Biochemist: The target is a bacterial restriction endonuclease: MLLQQDVLEDIEIALQRLSNLATFWDGKKSILELKTANYNWRQMEWWSFYFEYLCFQKLREHFQIPGDRFGRVKTASFDLKRNINWDLKAKAIKSDDHRSILNDMSAIQRSIEQYGAHGLIIGLCDVEYNDNNRTFQTWHEQLKGGKSKYEIERLQRTSISRYRKTRADLLEILFLVINRENEQFLEIYHQGRNSNGQPRPPKYMLNYDEIDRFLVKELRYSDSE

The starting nanobody, numbered sequentially along its chain, is: QVQLVESGGGLVQAGGSLRLSCAASGRTKSIRYMGWFRQAPGKEREFVAAINRLFGSTYYADSVKGRFTISRDNAKNTVYLQMNSLKPEDTAVYYCAAIDRWVTSSRLNEVDYWGQGTQVTVSS

Predicted complex (target, then binder):
């Protein structure tokens, strides 16, 4: 894959800045850090947002962070901007789903049209499911407020339980570039309708079995063992 | 550096079953794919099966689809090849293979590490 020097420069800076991330993430500690930063701390998939948060912290000196990411974000189309637009994504490796849903297809197409390429920074995570007694779930719901412990326990009795992710290890970061030549290898995810009855715009979908078509660099934390 | 050690080869009658194992040691966290190739006497080494160690995607040569199953045990750094409905033409030395890079499915022959091989002999 032939790449513009501008794209390679963005990757090299990000690779350097992300080389020393904390890689073992305790769920409670991570959610409390997100809460202090006012960044998506209420979300069940805390590890995905914690990856984004860590990237924002390390990259903000070199990349623009569009929109108000640390309040309610309404209008930002992309996570980061330097020479090109970049989106951040976290992926659990123990998932039976070998795909990630990406940004809106039209947003990625406009990004490629404007800058010749669109970037993805993907954190591959080993996520641990060990909330058998639901104490992590109860703690997180209590932290959100607005419900008593009794109300939380009542709702849990009436719903199908799912294990919560209580810990995560960041194993590596993948730097992917989408351009006019390789865009055809993305899959299309068709969504249902909005509450107003309009069809939701389609999204691109990354198939990890074809990731070599997009992969430019990787940063492997686990190789240091 | 990665070392691969095969086991489970042997003699079996046609229609029988055999299970190969391959244990990886060394820098095993770098491995992205593990798989099996085979080489019959006088022939080139050919692809049999592979698995992506992170996501679990499996790939098979057409000649073994439906008869062979590759699986993994990441805790033991081991992959298995369950060979069912064996035929005399399955007779070969079976080699464990590992790739420490991301590749597309068409490039699974770009192997980085090889095992020493284990003989499988299928008698009629």
């Amino acid at each position: 894959m032939l790449l513009q020097q501008d794209v390679l420069e963005d990757i090299e800076i990000a690779l350097q800045r992300l080389s020393n991330l904390a890689t073992f993430w305790d769920g409670k500690k991570s959610i409390l850090e997100l809460k202090t930063a006012n960044y998506n701390w209420r979300q069940m998939e805390w590890w995905s947002f914690y990856f984004e948060y860590l990237c924002f912290q390390k990259l903000r000196e070199h990349f623009q962070i569009p929109g108000d990411r640390f309040g309610r974000v309404k209008t930002a189309s992309f996570d980061l901007k330097r020479n090109i637009n970049w989106d951040l994504k976290a992926k659990a490796i123990k998932s039976d789903d070998h795909r990630s849903i990406l940004n809106d297809m039209s947003a990625i197409q406009r990004s490629i049209e404007q800058y010749g390429a669109h970037g993805l920074i993907i954190g591959l995570c080993d996520v641990e499911y060990n909330d058998n007694n639901r104490t992590f779930q109860t703690w997180h719901e209590q932290l959100k407020g607005g419900k008593s412990k009794y109300e939380i326990e009542r709702l849990q009795r009436t719903s199908i339980s799912r294990y919560r992710k209580t810990r995560a290890d960041l194993l590596e970061i993948l730097f992917l570039v989408i351009n006019r030549e390789n865009e055809q290898f993305l899959e299309i995810y068709h969504q249902g309708r909005n509450s107003n009855g309009q069809p939701r715009p389609p999204k691109y979908m990354l198939n990890y079995d074809e990731i070599d078509r997009f992969l430019v660099k990787e940063l492997r934390y686990s190789d240091s063992e | 550096q990665v070392q691969l050690v095969e086991s489970g080869g042997g003699l079996v009658q046609a229609g029988g079953s055999l299970r190969l194992s391959c244990a990886a040691s060394g820098r095993t966290k770098s491995i992205r794919y593990m798989g099996w190739f085979r080489q019959a006497p006088g022939k080139e080494r050919e692809f049999v099966a592979a698995i992506n160690r992170l996501f679990g995607s499996t790939y098979y040569a057409d000649s073994v689809k439906g008869r062979f199953t590759i699986s993994r045990d990441n805790a033991k750094n081991t992959v298995y090849l369950q060979m069912n409905s064996l035929k005399p033409e399955d007779t070969a030395v079976y080699y464990c293979a590992a790739i420490d890079r991301w590749v597309t499915s068409s490039r699974l022959n770009e192997v980085d590490y090889w095992g020493q091989g284990t003989q499988v002999t299928v008698s009629s």

All structures and effects on binding here are computed, not measured.

Does mutating the binder's leucine 54 to phenylalanine damage the interface?

Structural biologist: No, it is predicted to benefit binding, and becomes the current lead. In CDR2, Leu54 only grazes the target's Ile93, Leu124 and Glu172. Phe54 rests against Ile93 and Leu124 and forms a backbone hydrogen bond with target Lys94. The larger ring probably fills this hydrophobic patch better.

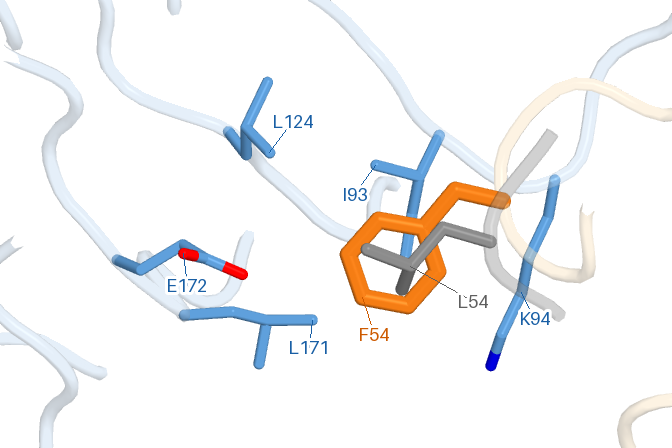
Leucine 54 (gray) to phenylalanine (orange), with target residues including Ile93, Lys94 and Leu124 in blue. Dashes in these pictures mark polar contacts in a single prediction; the text follows the consensus of the predictions, so the two can differ.

Biochemist: Will a variant with arginine 32 to lysine, tryptophan 102 to tyrosine and threonine 104 to serine bind worse?

Structural biologist: No, better in the predictions, so all three carry forward. In CDR3, Tyr102 keeps tryptophan's contacts with target Leu124, Ile211 and Leu215, adds Leu174, and hydrogen-bonds to Glu172 instead of Glu218. Binder Lys32 preserves the existing salt bridges, and Ser104 makes a backbone hydrogen bond with target Asp212. No single mutation can take the credit.

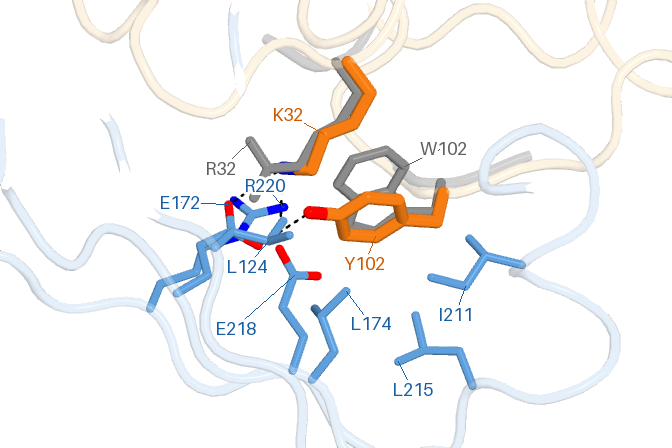
Tryptophan 102 to tyrosine and arginine 32 to lysine, near target Leu124, Glu172 and Glu218.

Biochemist: Tell me what asparagine 52 to serine, serine 57 to glycine and aspartate 100 to leucine do to affinity.

Structural biologist: They lower predicted affinity, so the current lead stays. Binder positions 52 and 57 lose their hydrogen bonds to target Asp209, and Leu100 gives up aspartate's salt bridge and backbone bond with target Arg220. Shedding these polar contacts together may be the cost.

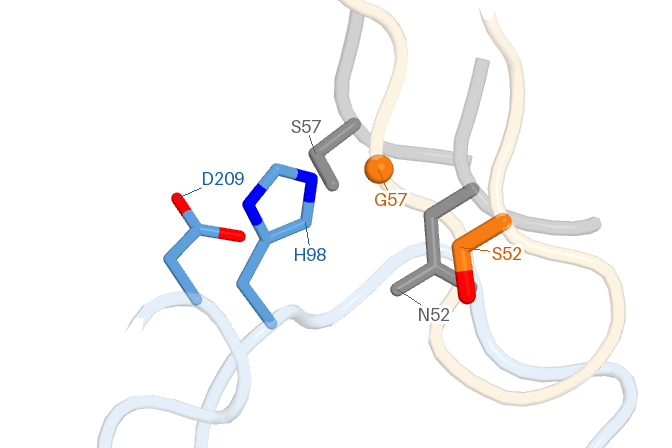
Serine 57 to glycine and asparagine 52 to serine, near target His98 and Asp209.

Biochemist: How would binding shift with lysine 29 to tyrosine?

Structural biologist: It is expected to stay about the same, and the mutation is not kept. Lys29 has no stable partner, whereas Tyr29 lies against target Ser222 and Asp223. However, binder Ser30 lets go of target Arg220, and binder Lys32 of target Glu218, perhaps cancelling the gain.

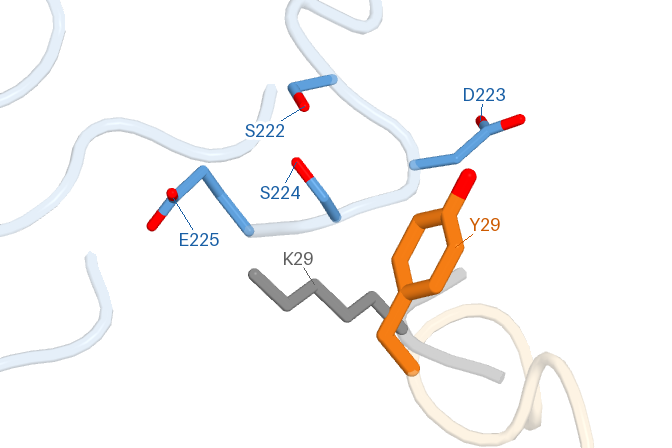
Lysine 29 to tyrosine, near target Ser222 and Asp223.

Biochemist: Are lysine 29 to arginine and serine 30 to arginine likely to make the binder stickier?

Structural biologist: Yes, stickier as modelled, and this becomes the current lead. In CDR1, Arg29 gains a salt bridge with target Asp169 and touches Leu171. Where Ser30 reaches only target Arg220, Arg30 also pairs with Asp223 and hydrogen-bonds to the backbones of Leu171 and Tyr221. Long, positive side chains seem to suit this acidic edge, despite the like charge of Arg220.

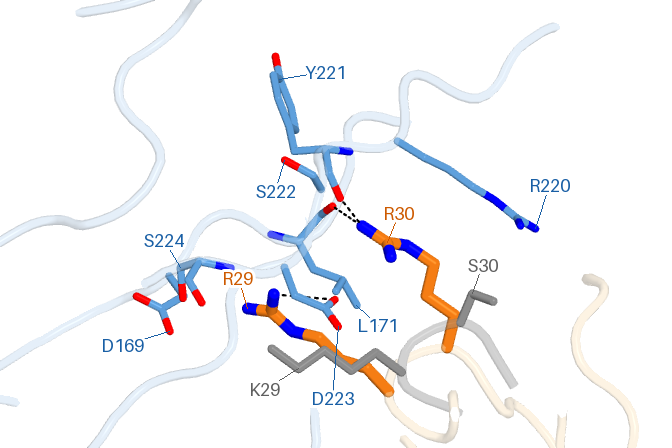
Serine 30 and lysine 29 to arginine, near target Asp169, Leu171 and Asp223.

Biochemist: Is binding worse or better with tyrosine 59 to phenylalanine, valine 103 to isoleucine and leucine 108 to phenylalanine?

Structural biologist: Neither; predicted binding is about equal, and the current lead stands. Phe59 loses the hydroxyl's bond to target Asp209 but still leans on that residue, suggesting the hydroxyl is dispensable. Binder position 103 still only brushes the target, and 108 makes no lasting contact either way.

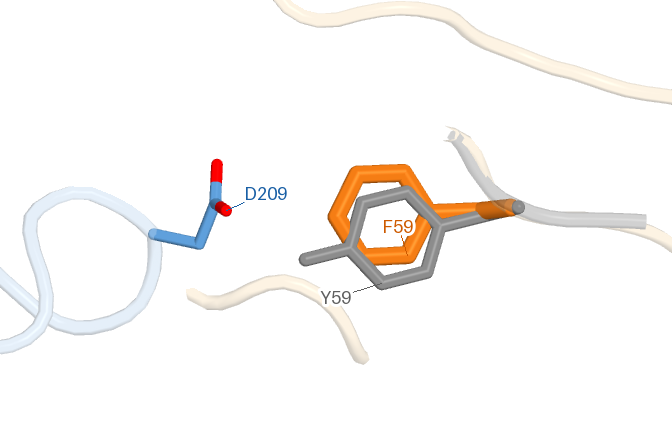
Tyrosine 59 to phenylalanine, beside target Asp209.

Biochemist: Do arginine 29 to lysine and lysine 32 to arginine damage the interface?

Structural biologist: Yes, predicted binding suffers, so neither is kept. Lys29 leaves target Asp169 and Leu171 for Glu225, and the binder's neighbouring Arg30 loses its bonds to the target backbone. Arg32 retains the salt bridge with target Glu172. Net charge is unchanged, so side-chain shape and placement appear to matter.

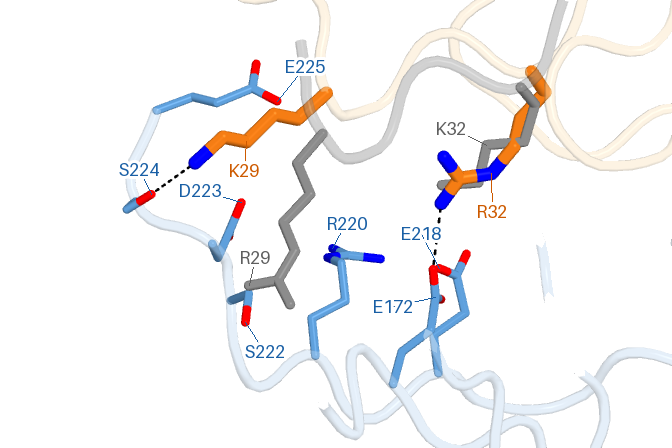
Arginine 29 to lysine and lysine 32 to arginine, near target Glu172 and Glu225.

Biochemist: Will a variant with tyrosine 33 to alanine, tyrosine 59 to isoleucine and arginine 107 to alanine bind worse?

Structural biologist: Yes, far worse by prediction, and it is dropped. Both tyrosines' hydrogen bonds to target Asp209 vanish, as does the arginine's salt bridge with target Asp212. None of the replacements holds on to this acidic loop, though this step cannot separate their effects.

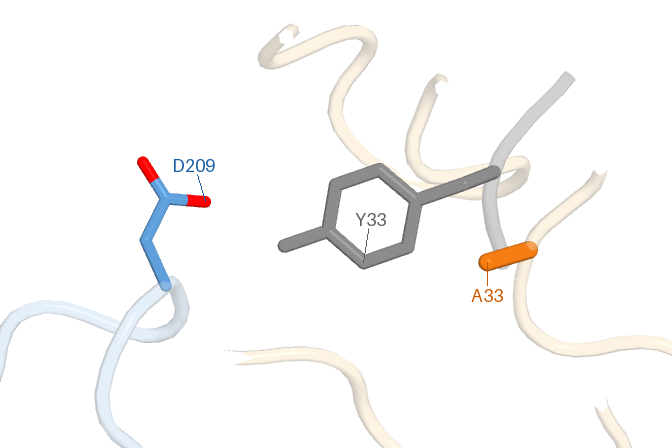
Tyrosine 33 to alanine, beside target Asp209.

Biochemist: What does arginine 30 to lysine do to affinity?

Structural biologist: It lowers computed affinity, so Arg30 stays. Lysine keeps contact with target Arg220 and the Tyr221 backbone, but loses Leu171 and the Asp223 salt bridge. Arginine's broad guanidinium group can probably span partners that a single amino group cannot.

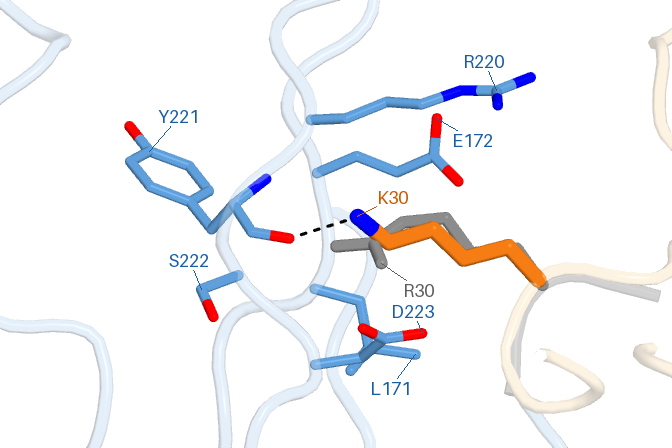
Arginine 30 to lysine, near target Leu171, Arg220, Tyr221 and Asp223.

Biochemist: How would binding shift with asparagine 52 to serine, arginine 53 to lysine, tyrosine 59 to phenylalanine and valine 103 to isoleucine?

Structural biologist: It is predicted to strengthen, and all four join the current lead. The contacts do not explain why. Binder Ser52 and Phe59 give up hydrogen bonds to target Asp209, while positions 53 and 103 hardly meet the target before or after.

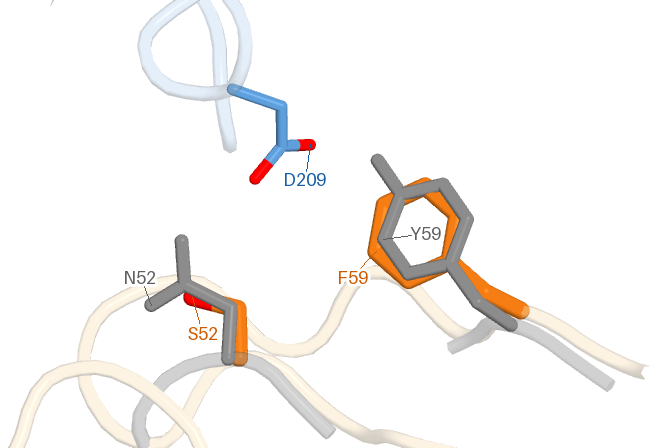
Tyrosine 59 to phenylalanine and asparagine 52 to serine, beside target Asp209.

Biochemist: Are tyrosine 33 to isoleucine, glycine 56 to tyrosine and arginine 107 to glycine likely to make it stickier?

Structural biologist: No, less sticky as modelled, so they are set aside. Tyr56 spreads over target Lys94, Ser95 and Asp96, a loop that glycine scarcely reaches. That apparently cannot offset losing the binder's Tyr33 bond to target Asp209 and its Arg107 salt bridge to target Asp212.

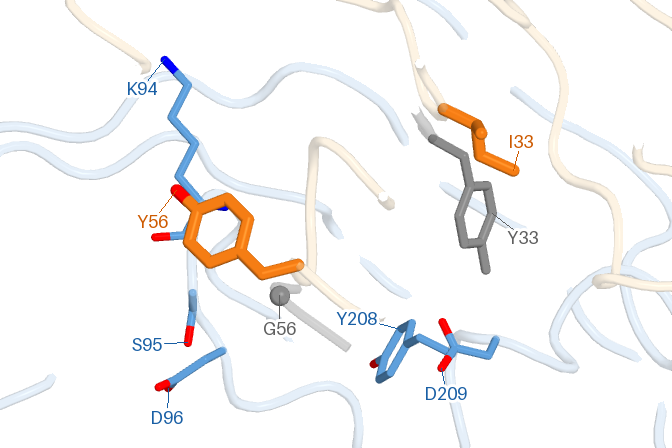
Glycine 56 to tyrosine and tyrosine 33 to isoleucine, near target Lys94, Asp96 and Asp209.

Biochemist: Is binding worse or better with arginine 27 to histidine, phenylalanine 54 to glutamate and serine 104 to arginine?

Structural biologist: Worse, the predictions say, and the current lead remains. Glu54 loses the ring's contact with target Leu171 and brings a negative charge near target Glu172. Arg104 gains a salt bridge with target Asp212 but sits close to Arg213, and His27 loses a faint touch on target Ser224. Either pairing of like charges could contribute.

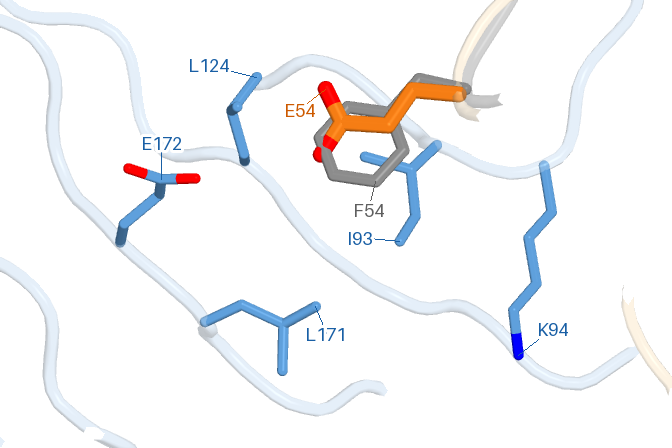
Phenylalanine 54 to glutamate, near target Ile93, Leu171 and Glu172.

Biochemist: Does arginine 27 to glutamate damage the interface?

Structural biologist: Yes, binding is expected to suffer, so Arg27 stays. It only skims target Ser224, and Glu27 has no stable contact, so the effect looks indirect. Binder Arg29, Arg30 and Tyr33 lose bonds to target Asp169, Tyr221 and Asp209, respectively. Losing positive charge near the target's acidic tail may unsettle CDR1.

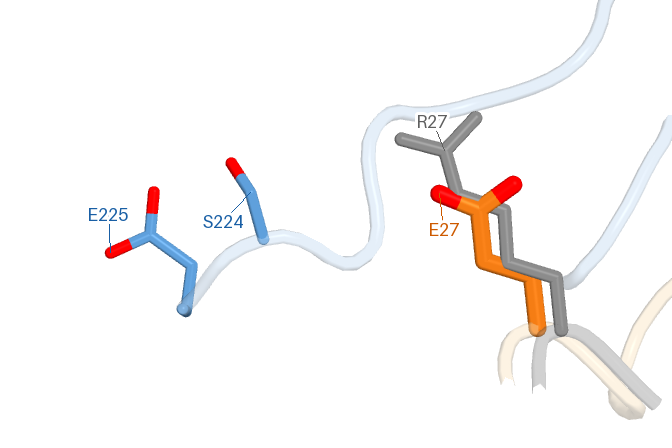
Arginine 27 to glutamate, near target Ser224 and Glu225.

Biochemist: Is the tyrosine 33 to threonine variant going to bind worse?

Structural biologist: Yes, predicted binding is far worse, and Tyr33 is retained. This step isolates the position. Threonine seems too short to reach target Asp209, and that hydrogen bond disappears. Binder Arg29 also loses target Asp169, and binder Phe54 loses target Ser95 and Leu171, suggesting the tyrosine helps seat the wider interface.

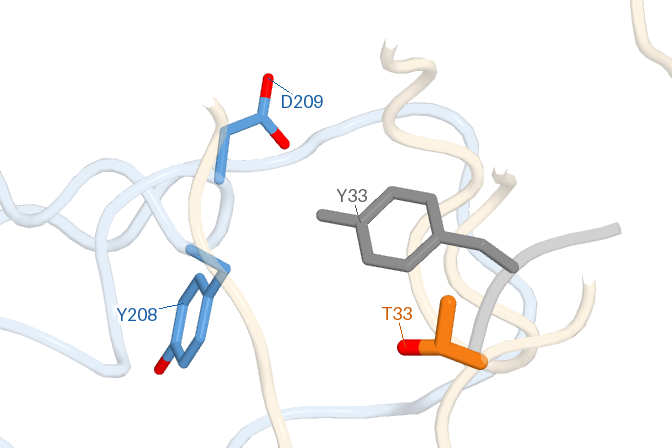
Tyrosine 33 to threonine, near target Tyr208 and Asp209.

Biochemist: Tell me what arginine 29 to lysine, phenylalanine 54 to leucine, phenylalanine 55 to leucine and serine 105 to threonine do to affinity.

Structural biologist: They sharply lower predicted affinity and are discarded. The variant cannot be placed reliably on the target, so its contacts are unknown. In the current lead, the two rings cover a target surface including Ile93, His98, Leu171 and Tyr208, while Arg29 pairs with target Asp169 and Ser105 bonds to target Asp209 and Glu210. Disturbing all these sites at once may be too much.

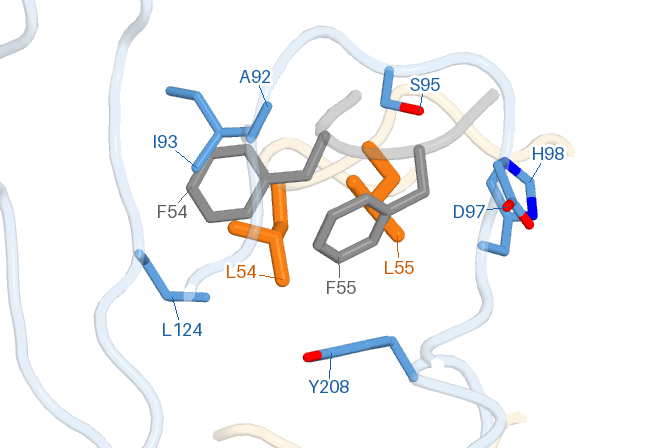
Phenylalanines 55 and 54 to leucine, with target Ile93, His98 and Tyr208.

Biochemist: How would binding shift with arginine 29 to glycine, serine 52 to proline and tyrosine 102 to phenylalanine?

Structural biologist: It is predicted to weaken greatly, so none is kept. Gly29 abandons target Asp169 and Leu171. Phe102 keeps the hydrophobic contacts but loses target Glu218 and the hydrogen bond to Glu172. Pro52 loses a glancing contact with target Asp209 and may distort CDR2, since binder Phe54 loses its backbone bonds to the target. Their individual shares are unclear.

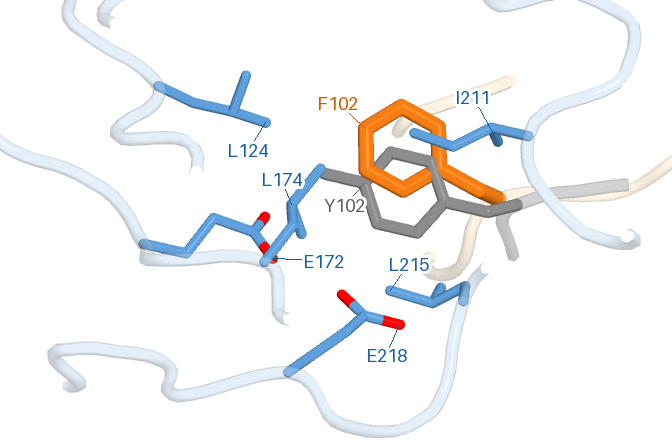
Tyrosine 102 to phenylalanine, near target Leu124, Glu172 and Ile211.

Biochemist: Which design comes out best overall?

Structural biologist: The one from the tenth step, predicted to bind far better than the start, with a confidently modelled interface. It has acquired Arg29, Arg30, Lys32, Ser52, Lys53, Phe54, Phe59, Tyr102, Ile103 and Ser104.

Its sequence is: QVQLVESGGGLVQAGGSLRLSCAASGRTRRIKYMGWFRQAPGKEREFVAAISKFFGSTFYADSVKGRFTISRDNAKNTVYLQMNSLKPEDTAVYYCAAIDRYISSSRLNEVDYWGQGTQVTVSS

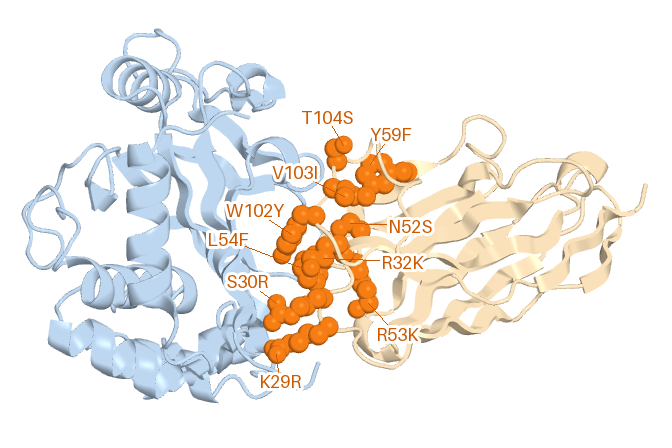
The final complex, with the target pale blue, the binder pale orange and side chains that differ from the start as orange spheres.

Biochemist: What does this target want from a binder?

Structural biologist: The predictions favor aromatic rings on its hydrophobic patches, with hydrogen-bond donors and positive charges facing its acidic residues. Single mutations give the clearest support for binder Tyr33 reaching target Asp209, Phe54 against target Ile93, Arg30 spanning the target backbone and Asp223, and arginine over glutamate at 27.

Contacts and combined mutations suggest, less firmly, keeping binder Arg29 for target Asp169, Phe55 for target His98 and Tyr208, and Arg107 for target Asp212. They also favor binder Tyr102, with its ring among hydrophobic residues and its hydroxyl available to target Glu172.

The predictions argue against shortening binder Tyr33, placing acidic side chains at 27 or probably 54, stripping away several partners of target Asp209 and Asp212, or assuming that lysine can stand in for arginine at binder positions 29 and 30.